The target is 7,8-dihydroneopterin aldolase from Alphaproteobacteria.

Target sequence: MNDTTSASPSQSPRALGGLRHVFIDRLTVMARIGVHAHEKLQPQRLIISVDLTVDDDRTAHHSDDLASVVCYETVVRRIEAFCRGEHINLLETLAEKLAELCLADPRVQSARLRIEKPDAFANAAAVGIAIERFRAASRSAD

Starting minibinder: RIEVIEIENGYLNAYIYQKGDKEVIVFEDKNEKRWVVSFENGDIEIFTGDDAKEKAKKVAEEYLR

A model of the two together, with the target as the first chain:
């Protein structure tokens, strides 16, 4: 039995539906990342995992309508499109930019990103960074 | 009808152009001093110079027309 102290105060009090997680597990992309000259010329393999929280309005999904949900295919396409075109020095910078890209959908309340460089060390399966970012609580300018 | 999502902050300057189920992403690559248009088919176009942003945005709009 999980420790169920009062449903951890939801960061998003969508009282009737709670939160839904939309996730992408270990998406492989090629990206130009790093500060060294050779890194600017050759893409590196990155593994990107994303976990988004969105409002879980069960009545919106009652019609089995794809337009009523955050689409993981769209998220994958946007991440891939972004990684094709930009050179970034630091994994931290890439993670911040991908989080902003995910939060561009107003239905997304938080984005958790994990970015791995699986080829950086022979003795480690991967190294990398993970961040979590939240939609600003300003009610999107009312 | 072309819709645009604008992202302009300290980390990302980008515009997501949408029409129906098609999308084009335009973004600034500050490290390389350029603007990039990334198409859903895998192609990219790169613009440099003072008018790079406006050229990139125009190309995205024309692609979706």
């Amino acid at each position: 039995m999980n420790d169920t102290t009062s449903a951890s105060p939801s960061q998003s009090p969508r009282a009737l539906g709670g939160l839904r997680h939309v996730f992408i597990d270990r998406l492989t992309v090629m990206a130009r990342i790093g500060v060294h000259a050779h890194e600017k010329l050759q893409p590196q393999r990155l593994i990107i995992s994303v976990d988004l929280t969105v409002d879980d309005d069960r009545t919106a999904h009652h019609s089995d309508d794809l337009a009523s949900v955050v689409c993981y295919e769209t998220v994958v396409r946007r991440i891939e499109a972004f990684c094709r075109g930009e050179h970034i020095n630091l994994l931290e910078t890439l993670a911040e930019k991908l989080a902003e890209l995910c939060l561009a959908d107003p239905r997304v309340q938080s984005a958790r990103l994990r970015i791995e460089k699986p080829d950086a060390f022979a003795n480690a399966a991967a190294v990398g960074i993970a961040i979590e970012r939240f939609r600003a609580a300003s009610r999107s300018a009312d | 009808r072309i819709e645009v999502i604008e992202i302009e902050n300290g980390y990302l300057n980008a515009y997501i152009y949408q029409k129906g189920d098609k999308e084009v992403i335009v973004f600034e690559d500050k490290n390389e001093k350029r603007w990039v248009v990334s198409f859903e088919n895998g192609d990219i176009e790169i613009f440099t110079g003072d008018d790079a942003k406006e050229k990139a945005k125009k190309v995205a709009e024309e692609y979706l027309r």

All structures and changes in binding described here were predicted by computation, and none was measured.

The first step, E23K, was predicted to decrease affinity sharply. Glu23, on the binder's third strand, had packed against the target's Arg78 and formed a salt bridge with it. Lysine would bring a positive charge to that arginine, a likely reason why no reliable binding pose emerged. The starting sequence remained the working design.

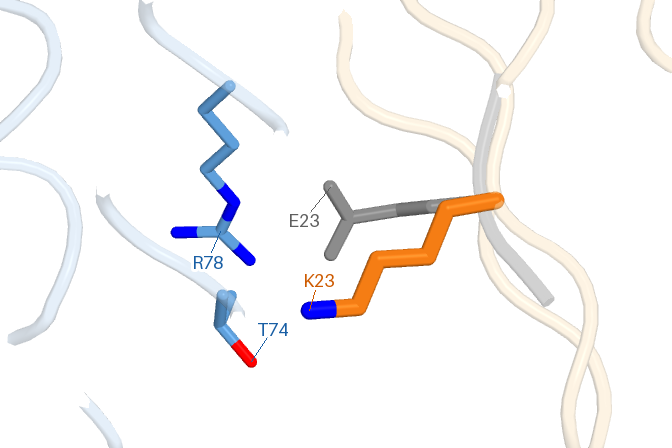
E23K near the target's Thr74 and Arg78, with the designs superimposed, the old side chain in gray, the new one in orange and target residues in blue. Here and below, any dashes link polar atoms that lie close in one sampled model; only those that persist from model to model count as bonds in the text.

With I5E engineered into its first strand, the binder was expected to be a much looser partner. Old and new side chains alike only grazed the target's Arg78 and Ala104. The binder's Arg34 drew near the target's like-charged Arg32, but the contacts did not readily explain so large a loss. Ile5 stayed.

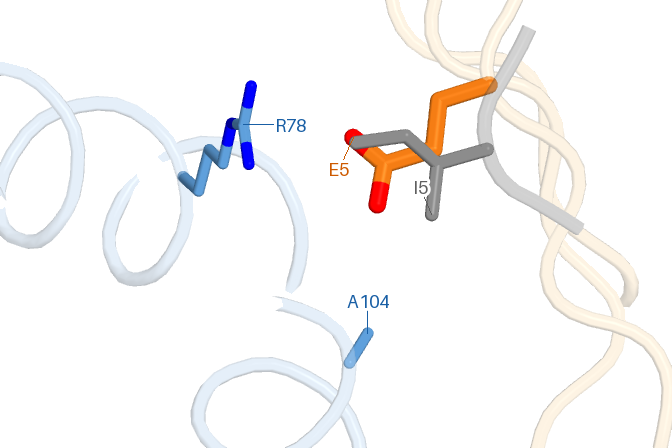
I5E with the target's Arg78 and Ala104.

The Y11E variant, set against the working design, was modelled as a weaker binder. Tyr11, in a binder loop, had rested on the target's Glu96 and Glu100, whereas glutamate merely brushed Lys97. A broad, neutral ring probably suited this acidic stretch of helix better than another carboxylate, and tyrosine was kept.

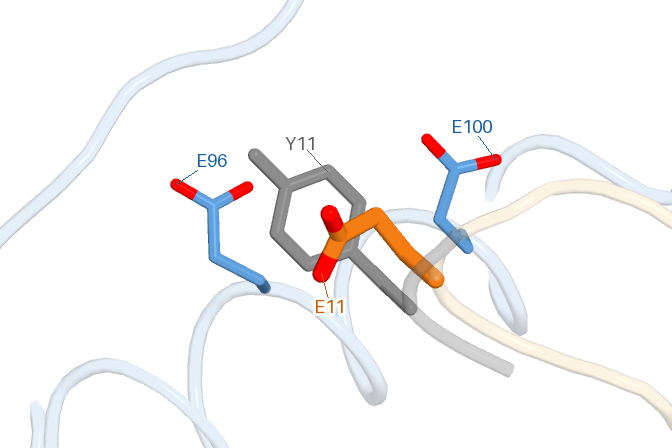
Y11E with the target's Glu96 and Glu100.

The computed affinity of the F27A variant came out far behind. From the binder's third strand, Phe27 had covered the target's Phe82, Gly85 and Glu86, where a helix gives way to a loop. Alanine scarcely reached Phe82, suggesting that its methyl group left an important surface uncovered. The mutation was dropped.

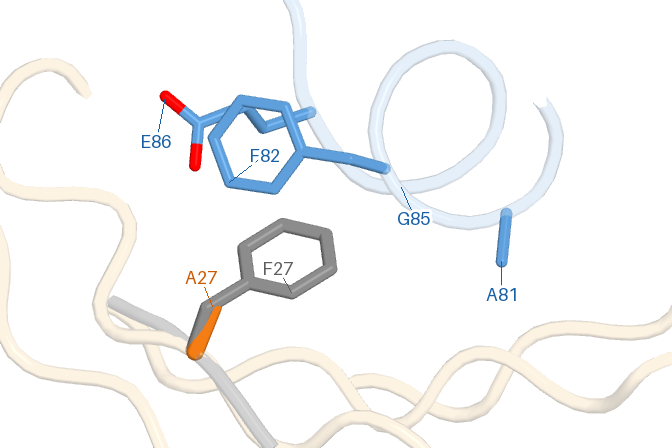
F27A with the target's Ala81, Phe82, Gly85 and Glu86.

With D29N+V36A, predicted affinity decreased. Asp29, in a binder loop, had hydrogen-bonded to the backbone of the target's His87 while lying close to the like-charged Glu86. Asparagine gave up both interactions and hydrogen-bonded to Glu86 instead. On the binder's fourth strand, Ala36 lost most of valine's packing on the target's Gly85, and Arg34 lost its hydrogen bond to that glycine's backbone. These losses may have outweighed the relief of repulsion, but the mutations could not be judged separately. Neither was retained.

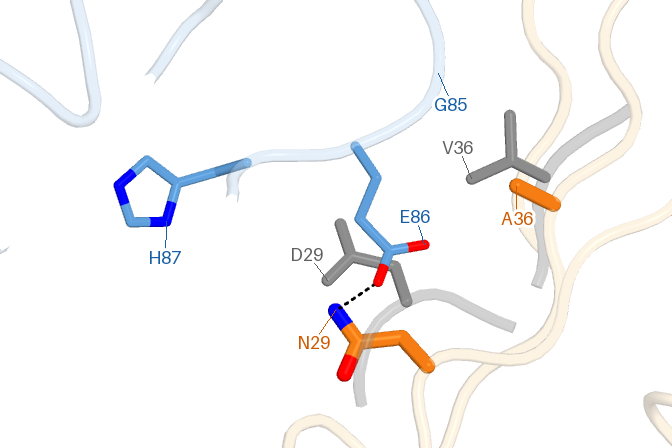
D29N+V36A with the target's Gly85, Glu86 and His87.

Introducing I25L was expected to give the target a tighter partner. Ile25, on the binder's third strand, had leaned on the target's Arg78, while leucine settled against Ala81 and Phe82. Branching one carbon farther from the backbone apparently let a side chain of the same size reach a more hydrophobic patch of the helix. This variant became the working design.

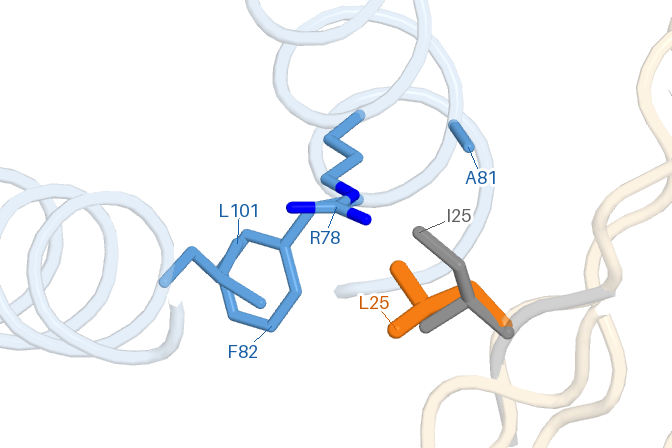
I25L with the target's Arg78, Ala81, Phe82 and Leu101.

The N9A+G10P variant was predicted to be a stronger binder than the working design. At the end of the binder's first strand, alanine packed on the target's Glu100 without the hydrogen bond that Asn9 had made. In the adjoining loop, proline just touched Glu100, where Gly10 had made no lasting contact. The backbones of the binder's Tyr11 and Leu12 now hydrogen-bonded to Glu100, and packing on the target's Lys97 passed from Leu12 to Tyr11. The pair may have set the loop in a shape that offered its backbone to the glutamate, though neither mutation could be credited alone. Both were carried forward.

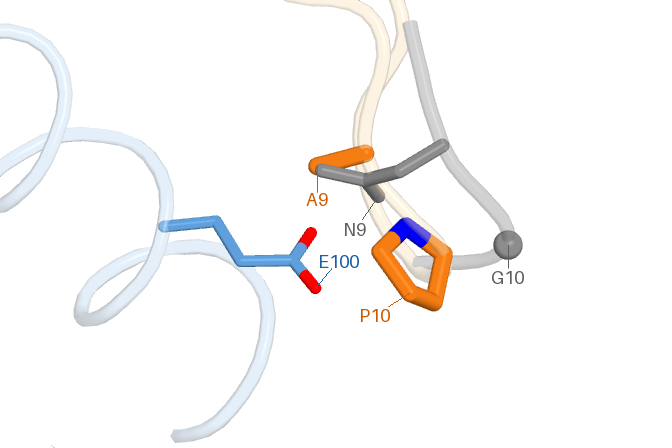
N9A+G10P with the target's Glu100.

For R34K+E40R, modelled affinity fell well behind that of the working design. The binder adopted a different pose. Its Arg34 had hydrogen-bonded to the backbone of the target's Gly85, but Lys34 lay on Phe82. Its loop residue Glu40 had skimmed the target's Arg84, whereas Arg40 ended up in faint contact with Ala67 and Thr74. Either losing the guanidinium group at 34 or presenting a positive charge to an arginine-rich helix could have upset the original pose. Both mutations were discarded.

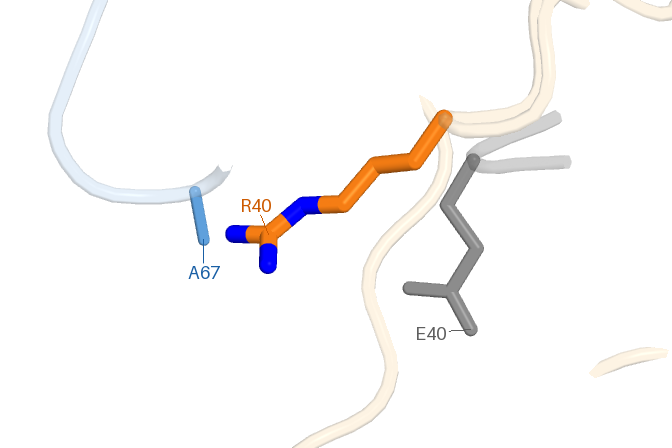
E40R with the target's Ala67, the two designs superimposed.

With R1G, affinity was expected to stay about the same. Neither residue at the binder's amino terminus made steady contact with the target, so there was presumably little to gain or lose. The working design kept Arg1.

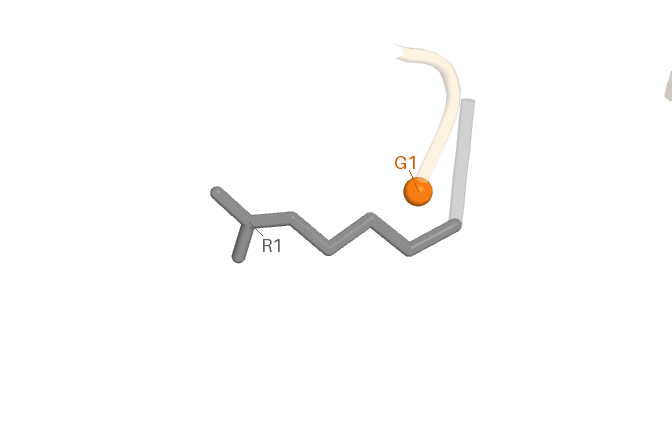
R1G, with no target residue near enough to be drawn.

Engineering in F27L produced a far looser predicted partner. The packing of the binder's Phe27 on the target's Phe82, Gly85 and Glu86 gave way to a complex with no dependable pose. Taken with the alanine result, this suggested that hydrophobicity alone was insufficient and that the site needed the size or flat face of the aromatic ring. Phe27 stayed.

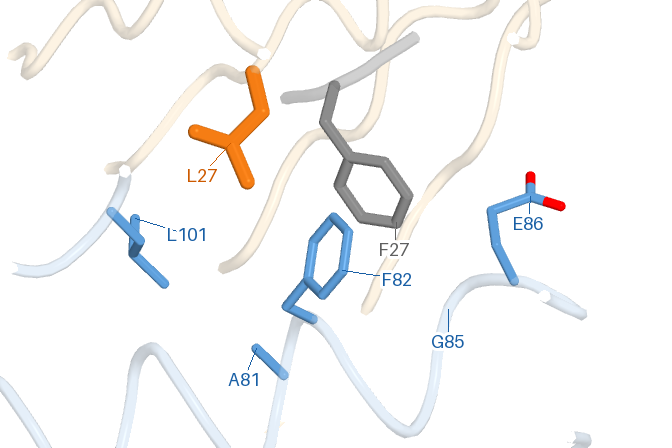
F27L with the target's Ala81, Phe82, Gly85, Glu86 and Leu101.

The E23I+D29E variant was computed to be a much weaker binder. It docked differently, with its Ile23 glancing off the target's Pro106 and its Glu29 lying on Phe82 instead of beside Glu86. The loss of the salt bridge to the target's Arg78 was a plausible cause, in keeping with E23K, although the longer acid at 29 may also have contributed. The pair was set aside.

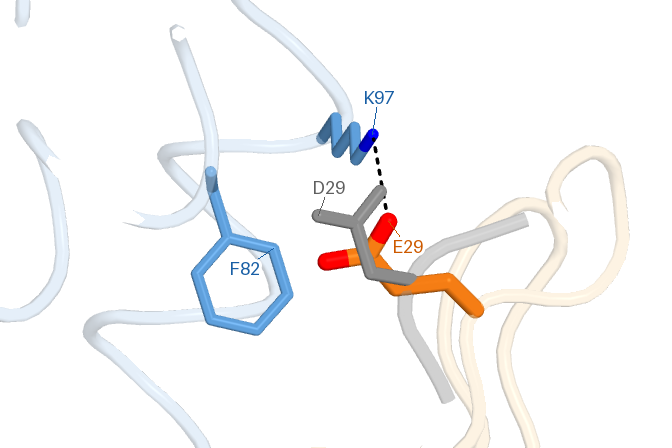
D29E with the target's Phe82 and Lys97, the two designs superimposed.

The predicted affinity of the D29G variant came out ahead. Removing the binder's aspartate took a negative charge away from the target's Glu86, which glycine hardly touched. The binder's Arg34 traded its hydrogen bond to the target's Gly85 backbone for packing and a salt bridge with Glu86, while Phe27 lost its packing on that glutamate. Farther away, the backbone of the binder's Tyr11 gained a hydrogen bond to the target's Lys97. Glycine probably helped both by ending the repulsion and by making room for the arginine, room that the earlier asparagine would not have provided. D29G joined the working design.

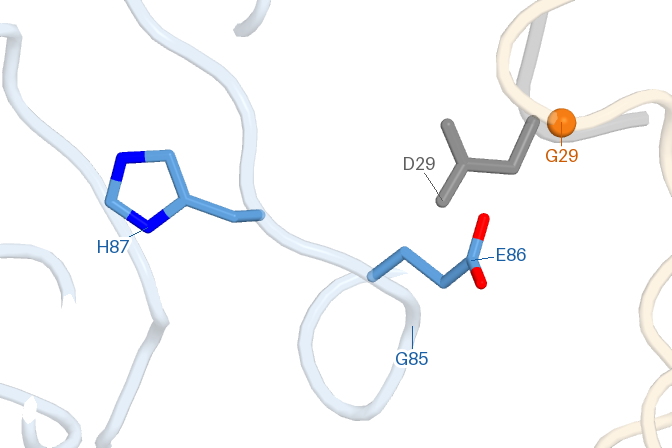
D29G with the target's Gly85, Glu86 and His87.

With A9E+G29D, a large decrease in affinity was predicted. Each mutation put a binder carboxylate against one of the target's: Glu9 beside Glu100, where alanine had simply packed, and the restored Asp29 beside Glu86. The binder's Arg34 gave up its salt bridge and returned to the target's Gly85, and its Ile46 lost packing on Glu86, although Phe27 regained it. Undoing D29G probably explained part of the loss, and repulsion at Glu100 may have added to it. Ala9 and Gly29 were retained.

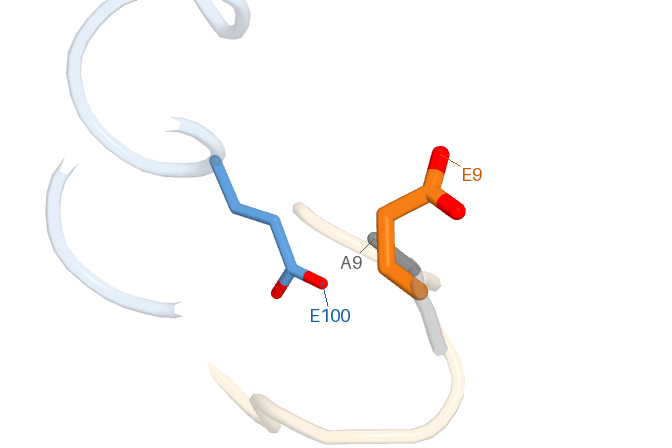
A9E with the target's Glu100.

Once S38D was introduced, the binder was modelled as a much looser partner. Ser38, on its fourth strand, had sat against the target's Ala81 and hydrogen-bonded to that residue's backbone. Aspartate is larger and, when charged, cannot donate a hydrogen bond to a carbonyl, which may explain why no trustworthy pose was found. Serine stayed.

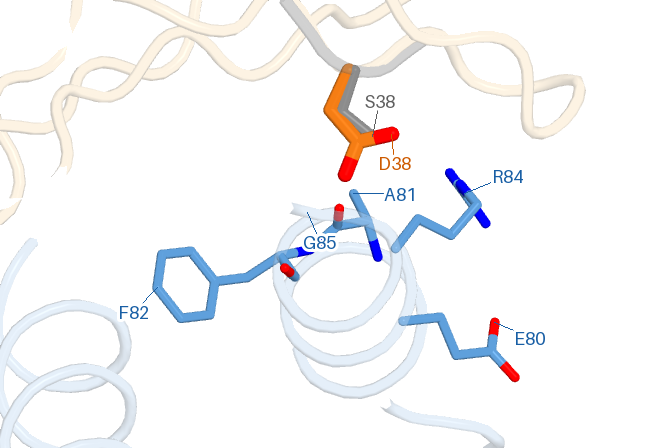
S38D with the target's Glu80, Ala81, Phe82, Arg84 and Gly85, the two designs superimposed.

Set against the working design, the R34Q variant was a far weaker binder in the prediction. Neutral glutamine could not reproduce the salt bridge to the target's Glu86, and it only brushed that residue and Gly85. The pose shifted: the binder's Ile7, Leu12 and Ile16 came away from the target's Leu101, Phe82 and Arg78, respectively. Fresh packing by the binder's Pro10 and Leu25 apparently did not compensate. Arg34 seemed to help hold the whole sheet in position, and it was kept.

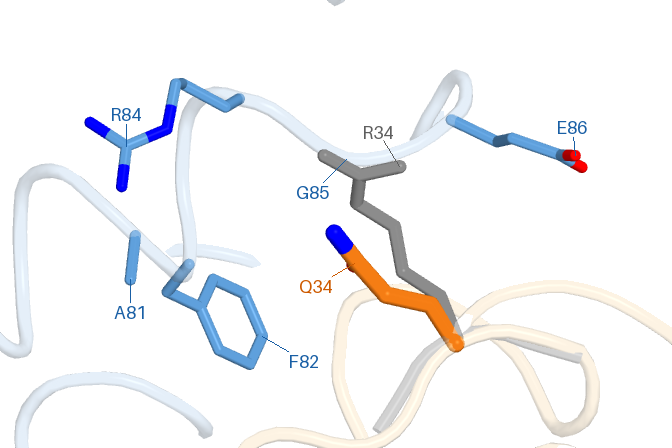
R34Q with the target's Ala81, Phe82, Arg84, Gly85 and Glu86, the two designs superimposed.

The computed affinity of the G42Y variant came out behind. Gly42, on the binder's fifth strand, had barely met the target's Arg84, whereas tyrosine packed on Arg84 and Glu80 and hydrogen-bonded to the latter. The added contacts did not explain the decline; glycine may have allowed a backbone shape that tyrosine strained. The mutation was not adopted.

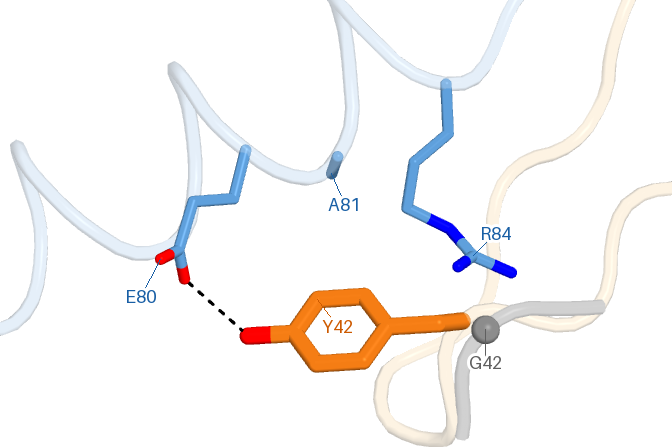
G42Y with the target's Glu80, Ala81 and Arg84.

The best design overall thus carried N9A+G10P+I25L+D29G. It was predicted to bind far more strongly than the starting sequence, through a confidently modelled interface.

Final minibinder: RIEVIEIEAPYLNAYIYQKGDKEVLVFEGKNEKRWVVSFENGDIEIFTGDDAKEKAKKVAEEYLR

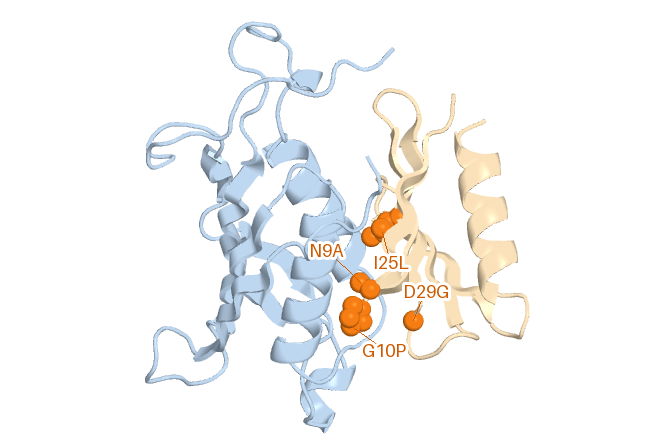
The final complex, with the target in pale blue, the binder in pale orange and the side chains that differ from the start as orange spheres.

The predictions favored a binder that covered the target's Ala81, Phe82, Gly85, Leu101 and Ala104 with well-fitted hydrophobic side chains. Phe27 and Leu25 were preferred to the alternatives tried, while Ile7 and Leu12, never varied, completed the patch. Around it, the favored charges were complementary: the binder's Glu23 against the target's Arg78, and its Arg34 against Glu86, with glycine at 29 leaving room. The binder's Glu40 also paired with the target's Arg77, though it was never tested alone. At the target's Ala81 the preference was for a small hydrogen-bond donor, Ser38. Along the target's Glu96, Lys97 and Glu100, it was for a neutral binder segment of Ala9, Pro10 and Tyr11, offering an aromatic ring and backbone hydrogen bonds.

The same predictions argued against acids facing the target's Glu86 or Glu100, a positive charge facing its Arg78, and smaller aliphatic replacements for the binder's Phe27. They also disfavored glutamate at binder position 5 and tyrosine at 42, for reasons the contacts left unclear.